The target is 2-deoxyglucose-6-phosphate phosphatase from Clostridia.

Target sequence: MIRAVIFDMDGVLVDSEMLYLNLRYQFAKGKNPEVTLEELYPTVGRSSEGSWGIVAKAVDNGMTWQELLAEYKEKVVVTYPSMDFTEVFRKEAPDVLRKLQEKGLRLALASSNGLAIVEKILRDNGIRDFFEVVVSGESFRKSKPDPEIYIHTAAVLGIDTKDCLVAEDSTAGITAAHLAGMQVAAVIDDRFGFDRSLADFEVEKITDIPDIPILYGKEVSSAKA

Starting binder sequence: MSERYAVLEATLRTRSGRPVVFSVAGPDEDAARELLEEALAFAEEYLDDPLVDVEARLVEVRR

Predicted complex (target, then binder):
Amino acid sequence: MIRAVIFDMDGVLVDSEMLYLNLRYQFAKGKNPEVTLEELYPTVGRSSEGSWGIVAKAVDNGMTWQELLAEYKEKVVVTYPSMDFTEVFRKEAPDVLRKLQEKGLRLALASSNGLAIVEKILRDNGIRDFFEVVVSGESFRKSKPDPEIYIHTAAVLGIDTKDCLVAEDSTAGITAAHLAGMQVAAVIDDRFGFDRSLADFEVEKITDIPDIPILYGKEVSSAKA
Amino acid sequence: MSERYAVLEATLRTRSGRPVVFSVAGPDEDAARELLEEALAFAEEYLDDPLVDVEARLVEVRR
């Protein structure tokens, strides 16, 4: 019986991938006005070399991907702490979280970001008090798809991993939750080529999460394919 | 109690891992500390890796 729902933040509660993609786009467009947002979509979810190789190809001004990334860090990344994430916040999130609480489910958040930034985003968007536990993965030895963040989140929440449902969107996050022995609800996002094959449930929007049958406990809905 | 809550920031260290940084919230400081203590007791038995150090401090938050 599921007793807790663990939320990833990026891509699930905030469309931060779009925020970061938009920042890469504005940077690239400043160097080449012909760059389109669509040609940069494949940068999401790649290594620095993979992402910035795509940016370098689009900019096409003779700079290497390393030179472009270095300038981006110097001019753009330094602004991250002052950014306003409310524009990319999924405004339906408070209602989703409230519905899950009303079902008696315990809520936690696990994010790869530093704790200070995560806390700021949750507070600024009025959802911090829904989460009993917020775990920052910034200091972990291993990142997703390694299950470490989810195993530790379950541990500090005080709930066995098999009694947890994770809301995730990315290939790496879904894999991490699966390897942790958790049930996985994948929020469908077809913009970035994510592989959802290891998820137990797929939902079109986070508003569908409270309706996932495994959350009802005593009675399993009649399964129909 | 949606208008008031207490947050504890905690760092959990295990022998084999890097520190885990997390926060716990409750309707007041005593509730948050009780939740933290229960979580640590469970984590010590659940994780096959002994706890070496735990630090926590109150970070009061506003709405």

All structures and binding outcomes here come from computation, not experiment.

The first variant carries V7K, in the binder's first strand, and is predicted to bind worse than the starting design. Neither can be placed reliably on the target, so no contact explains the difference. The starting design remains the template, the best design so far, on which each edit is made.

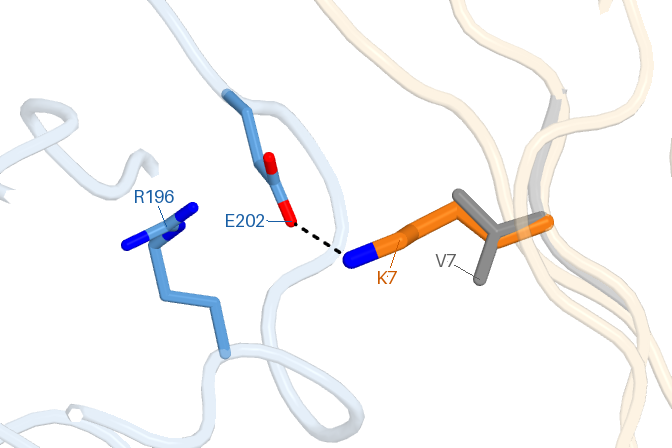
V7K near target Arg196 and Glu202, with the old binder laid onto the new pose, the old side chain gray, the new one orange and target residues blue. Only one of the repeated predictions is pictured each time, with dashes for its possible hydrogen bonds; the text goes by what most predictions agree on, which may be fewer bonds.

With F22H, in the second strand, the modelled interface deteriorates. Histidine is a more polar ring than phenylalanine, but the binder's position is uncertain with either, leaving the cause open. Phe22 stays.

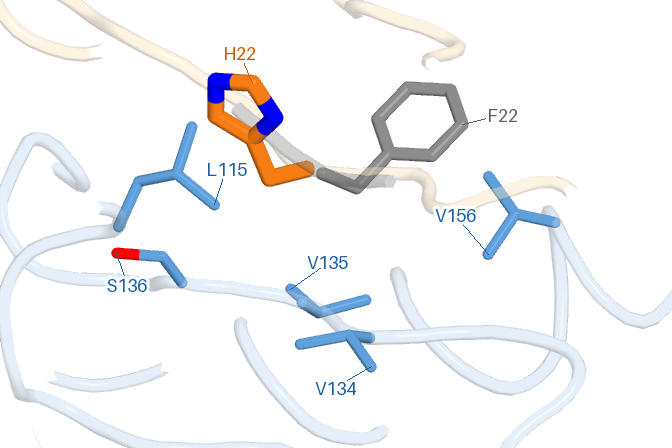
F22H with target Leu115, Val134, Val135, Ser136 and Val156.

R63K, at the binder's C-terminus, is predicted to bind worse. Lysine keeps the positive charge on a smaller end group, and again there is no dependable complex to interpret. The edit is dropped.

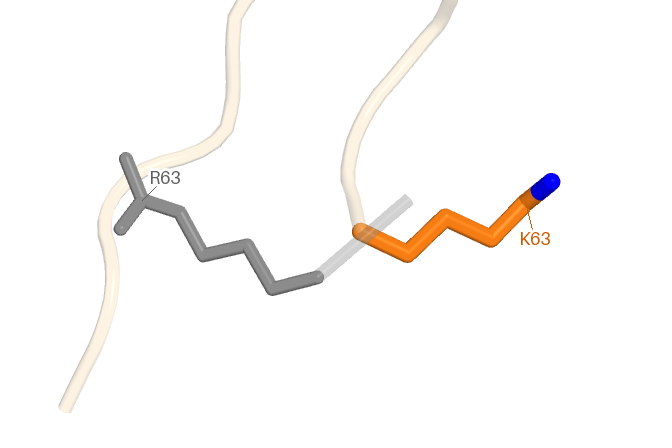
R63K, with the old binder laid onto the new pose and no target residue close enough to draw.

L35R changes the binder's helix, and the modelled interface improves greatly. The binder now settles into a defined position, where Arg35 packs against the target's Glu132 and forms a salt bridge with it. Leucine cannot pair with a carboxylate, so the new charge plausibly provides an anchor. This variant becomes the template.

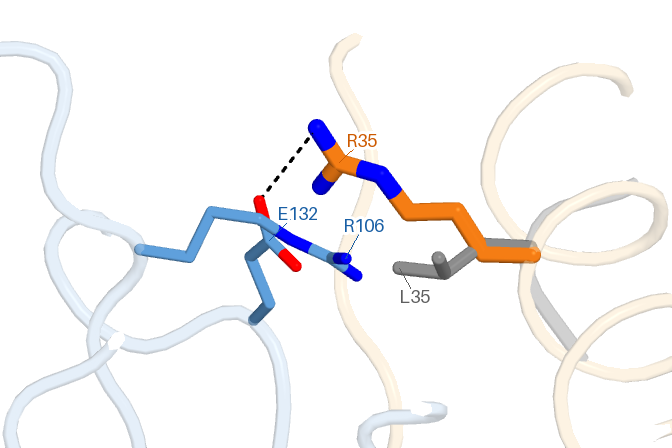
L35R with target Arg106 and Glu132.

L47Y, in a binder loop, leaves predicted binding about the same. Leu47 rests on the target's Ala155, whereas Tyr47 packs against its His152 and hydrogen-bonds to it. Binder Tyr46 and Val61 gain contact with target Ile151 and Arg123, respectively, but binder Phe42 and Ala43 leave Ala155, and Phe42 also leaves target Ile159. Gains and losses seem to cancel, and the template keeps Leu47.

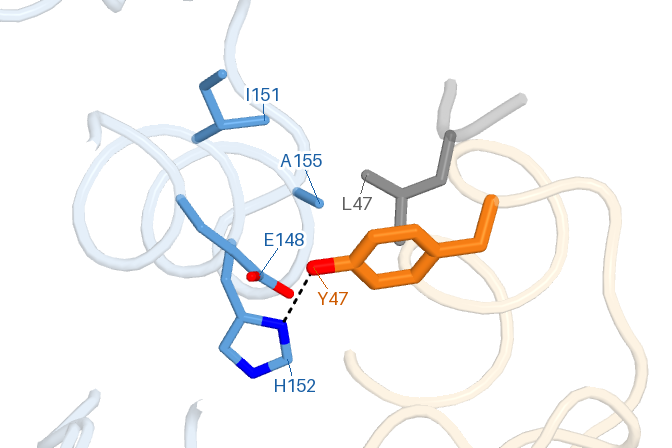
L47Y with target Glu148, Ile151, His152 and Ala155.

V7K, now made on the template containing Arg35, is predicted to bind far worse. Val7 only grazes the target's Glu119 and Arg128, yet with lysine the binder has no reliable placement. Valine's branched side chain favors strands, so its role may be more structural than its contacts suggest. Val7 stays.

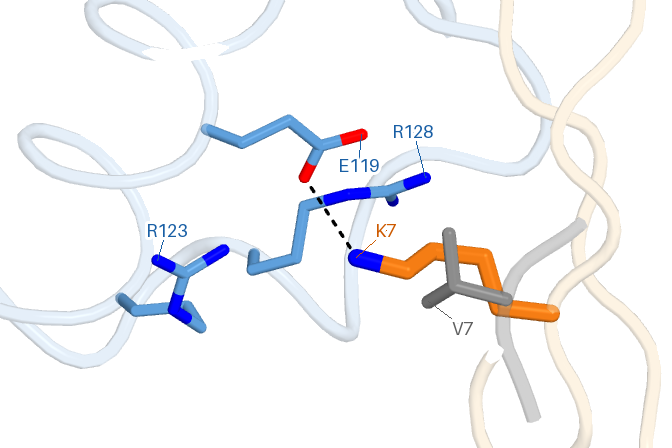
V7K with target Glu119, Arg123 and Arg128.

The modelled interface deteriorates sharply with R35Y. Tyrosine cannot replace the salt bridge to the target's Glu132, and the complex becomes uncertain, as it is with leucine. This suggests that the site needs arginine's charge and reach more than simple bulk. Arg35 is retained.

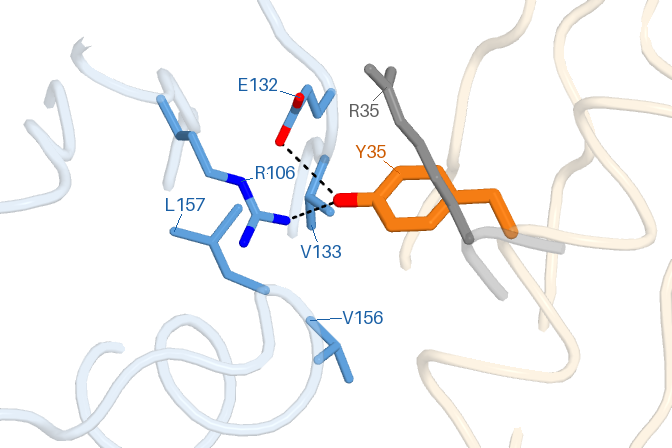
R35Y with target Arg106, Glu132, Val133, Val156 and Leu157.

For L47V, predicted binding is much worse. Leucine reaches the target's Ala155, while the valine variant has no well-defined position on the target. Valine is shorter and branches nearer the backbone, so it may fall short of the target or suit the loop poorly. The edit is discarded.

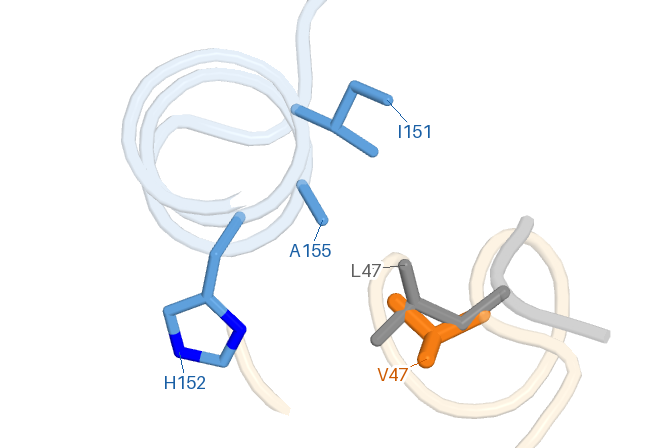
L47V with target Ile151, His152 and Ala155.

V7S is predicted to bind far worse. The light contact with target Glu119 and Arg128 gives way to an uncertain complex. Serine is small and uncharged, so lysine's length and charge cannot be the whole problem at this position; losing valine itself may matter. The template is unchanged.

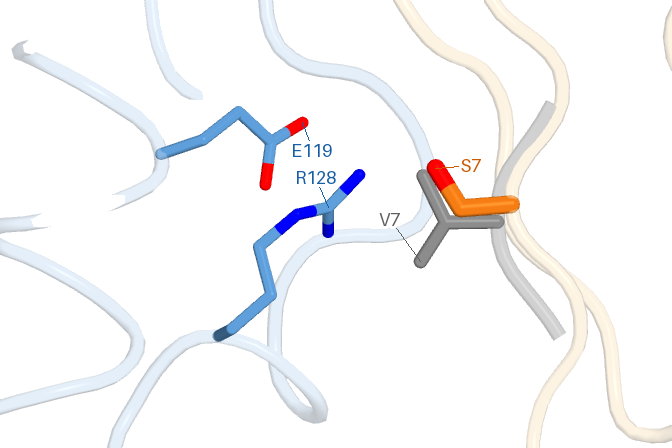
V7S with target Glu119 and Arg128.

With L47F, the modelled interface deteriorates markedly. Like tyrosine, phenylalanine trades the target's Ala155 for its His152, but it has no hydroxyl for a hydrogen bond. Binder Tyr46 also loses its packing on target Asp160 and its hydrogen bond to the Thr161 backbone, although binder Glu60 gains a salt bridge with target Arg123. A ring here may need that hydroxyl just to match leucine, which stays.

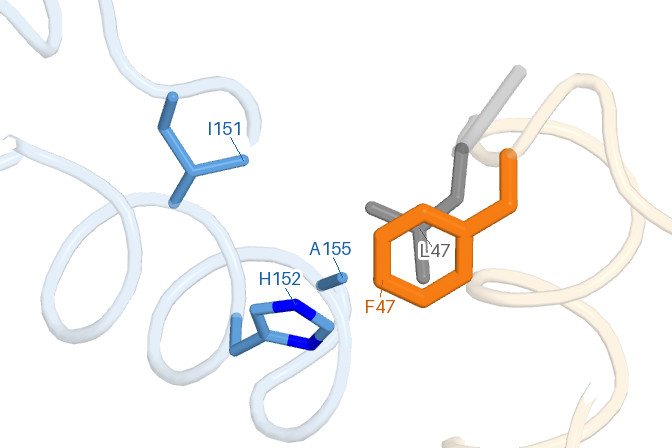
L47F with target Ile151, His152 and Ala155.

F42M, in the binder's helix, is predicted to bind much worse. Phe42 lies across the target's Ala155, Gly158 and Ile159, where a helix runs into a loop; with methionine, no reliable complex emerges. Both side chains are hydrophobic, but a flat, rigid ring probably covers this patch better than a flexible chain. Phe42 is kept.

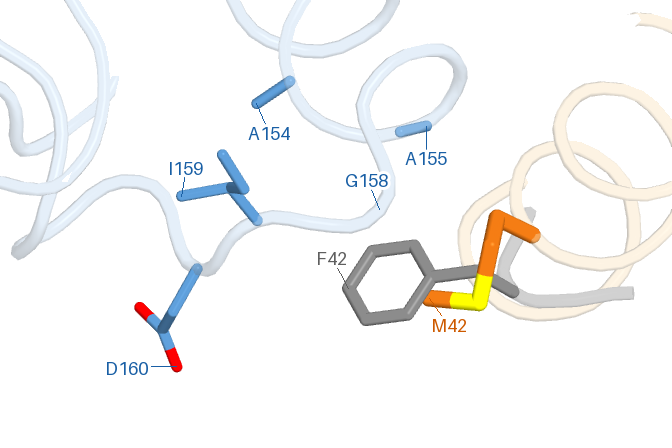
F42M with target Ala154, Ala155, Gly158, Ile159 and Asp160.

Under V7H, the modelled interface deteriorates steeply. Valine's slight touch on target Glu119 and Arg128 is again replaced by an uncertain placement. Lysine, serine and histidine differ in size, but all are more polar than valine and less suited to a strand, which may be their shared weakness. Val7 remains.

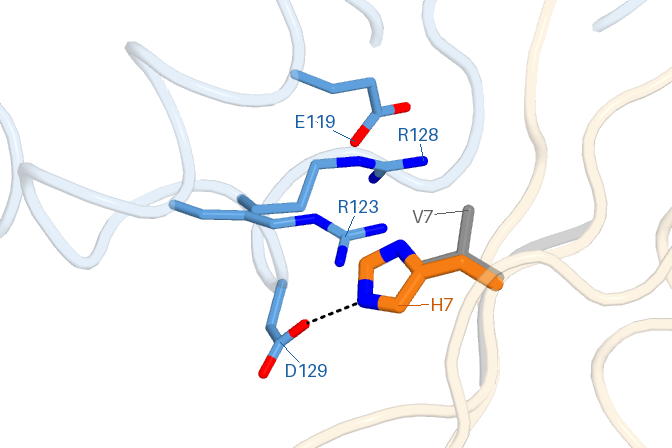
V7H with target Glu119, Arg123, Arg128 and Asp129.

V21I, in the second strand, is predicted to bind better. Val21 packs on the target's Leu115 and makes a backbone hydrogen bond with its Ser136. Ile21 keeps both and also reaches target Glu138 and Ser139. The extra carbon appears to extend the packing while preserving the branched shape that strands favor. The edit joins L35R in the template.

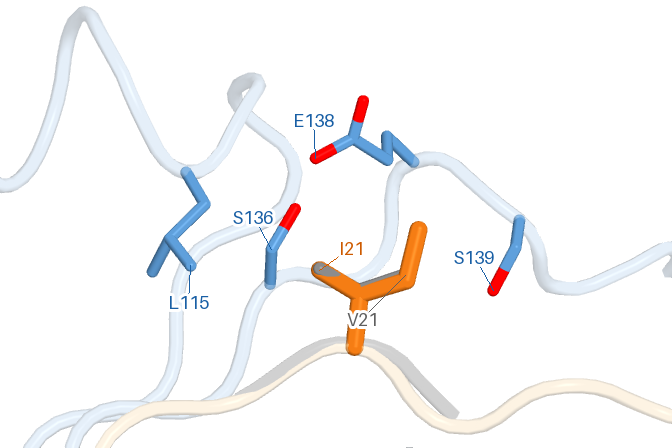
V21I with target Leu115, Ser136, Glu138 and Ser139.

The modelled interface improves with P19E, in the same strand. Proline and glutamate both pack on the target's Ser139 and hydrogen-bond to it through their backbone, so direct contacts do not explain the gain. However, binder Arg18 no longer sits close to the like-charged target Arg141. Relief of that repulsion may help, as may removing a proline from a strand. Glu19 is carried forward.

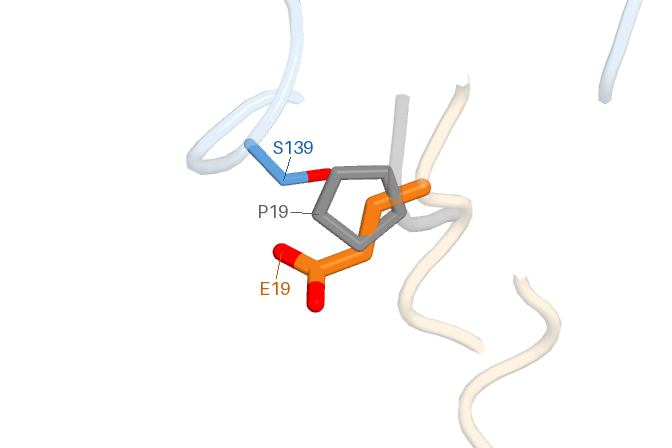
P19E with target Ser139.

F22G is predicted to bind better. Phe22 packs on the target's Val135 and Val156, whereas glycine merely brushes its Leu115, Val134, Val135 and Ser136. Elsewhere, binder Tyr5 gains a hydrogen bond and Arg62 a salt bridge, both to target Asp129, and binder Arg18 pairs with target Glu148. Binder Tyr5, Glu19 and Ile21 lose packing on target Arg128, Ser139 and Ser136, respectively. Removing the ring seems to let the binder settle differently, gaining polar contacts that outweigh the lost packing. This variant becomes the template.

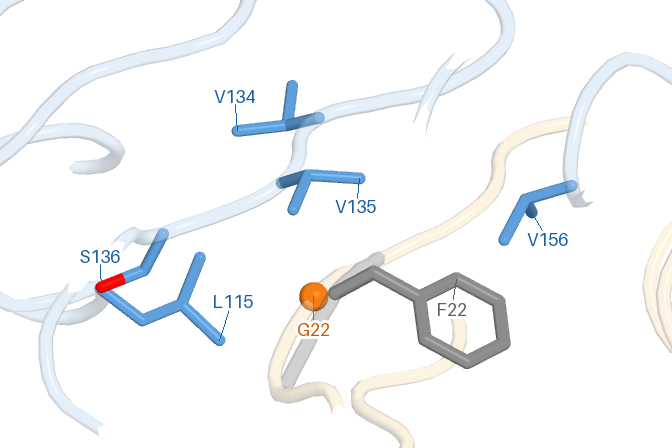
F22G with target Leu115, Val134, Val135, Ser136 and Val156.

With F42H, predicted binding is far worse. Of the target's Ala155, Gly158 and Ile159, histidine retains only Gly158. The Tyr5 hydrogen bond to target Asp129 and the Arg18 salt bridge to target Glu148 disappear, and binder Glu9 approaches the like-charged target Glu119. New packing by binder Glu19 and Tyr46 does not compensate. Together with the methionine result, this suggests that the patch needs a side chain that is both aromatic and nonpolar. Phe42 stays.

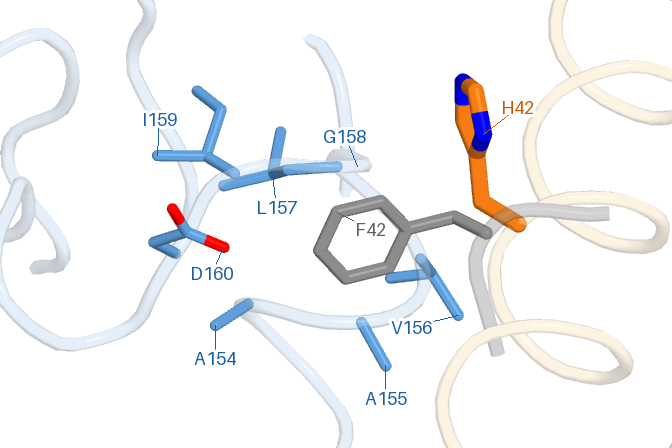
F42H with target Ala154, Ala155, Val156, Leu157, Gly158, Ile159 and Asp160.

G22H makes the modelled interface deteriorate severely. Glycine sits lightly against the target's strand around Val135, while histidine leaves the binder without a reliable placement. A ring probably crowds this spot, and a polar one lacks phenylalanine's compensating hydrophobic contact, which would fit the earlier F22H result too. Gly22 is retained.

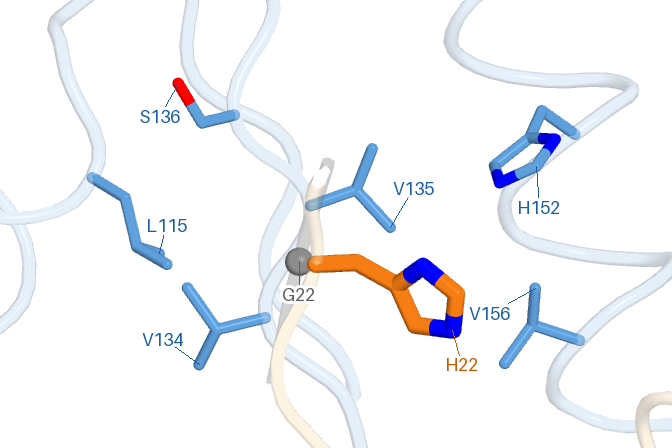
G22H with target Leu115, Val134, Val135, Ser136, His152 and Val156.

The best design overall carries P19E/V21I/F22G/L35R. It is predicted to bind far better than the starting design, and its interface is modelled with confidence.

Final binder sequence: MSERYAVLEATLRTRSGREVIGSVAGPDEDAARERLEEALAFAEEYLDDPLVDVEARLVEVRR

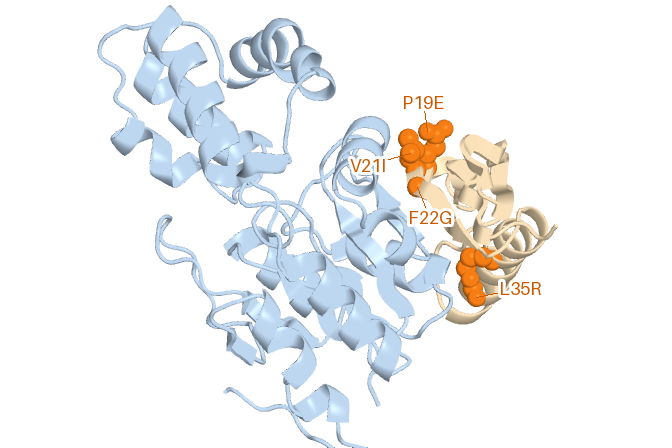
The whole final complex, with the target pale blue, the binder pale orange and the side chains that differ from the start as orange spheres.

For this target, the predictions favor a binder that pairs its own strand with the target's, here through backbone hydrogen bonds from Ile21, Ser23 and Ala25 to target Ser136, Val134 and Glu132. Along that binder strand, they favor isoleucine at 21 to pack from target Leu115 to Ser139, glycine at 22 to leave room, and glutamate over proline at 19. The binder's helix supplies arginine at 35 for target Glu132 and phenylalanine at 42 for the nonpolar patch at target Ala155, Gly158 and Ile159. Salt bridges from binder Arg18, Glu60 and Arg62 to target Glu148, Arg123 and Asp129 complete the modelled interface, though those binder positions are not tested directly.

The predictions also favor keeping valine at binder position 7, against target Arg128, and leucine at 47, where only tyrosine does about as well. They disfavor polar replacements at 7, rings at 22 (especially histidine), uncharged residues at 35, flexible or polar substitutes at 42, and valine or phenylalanine at 47.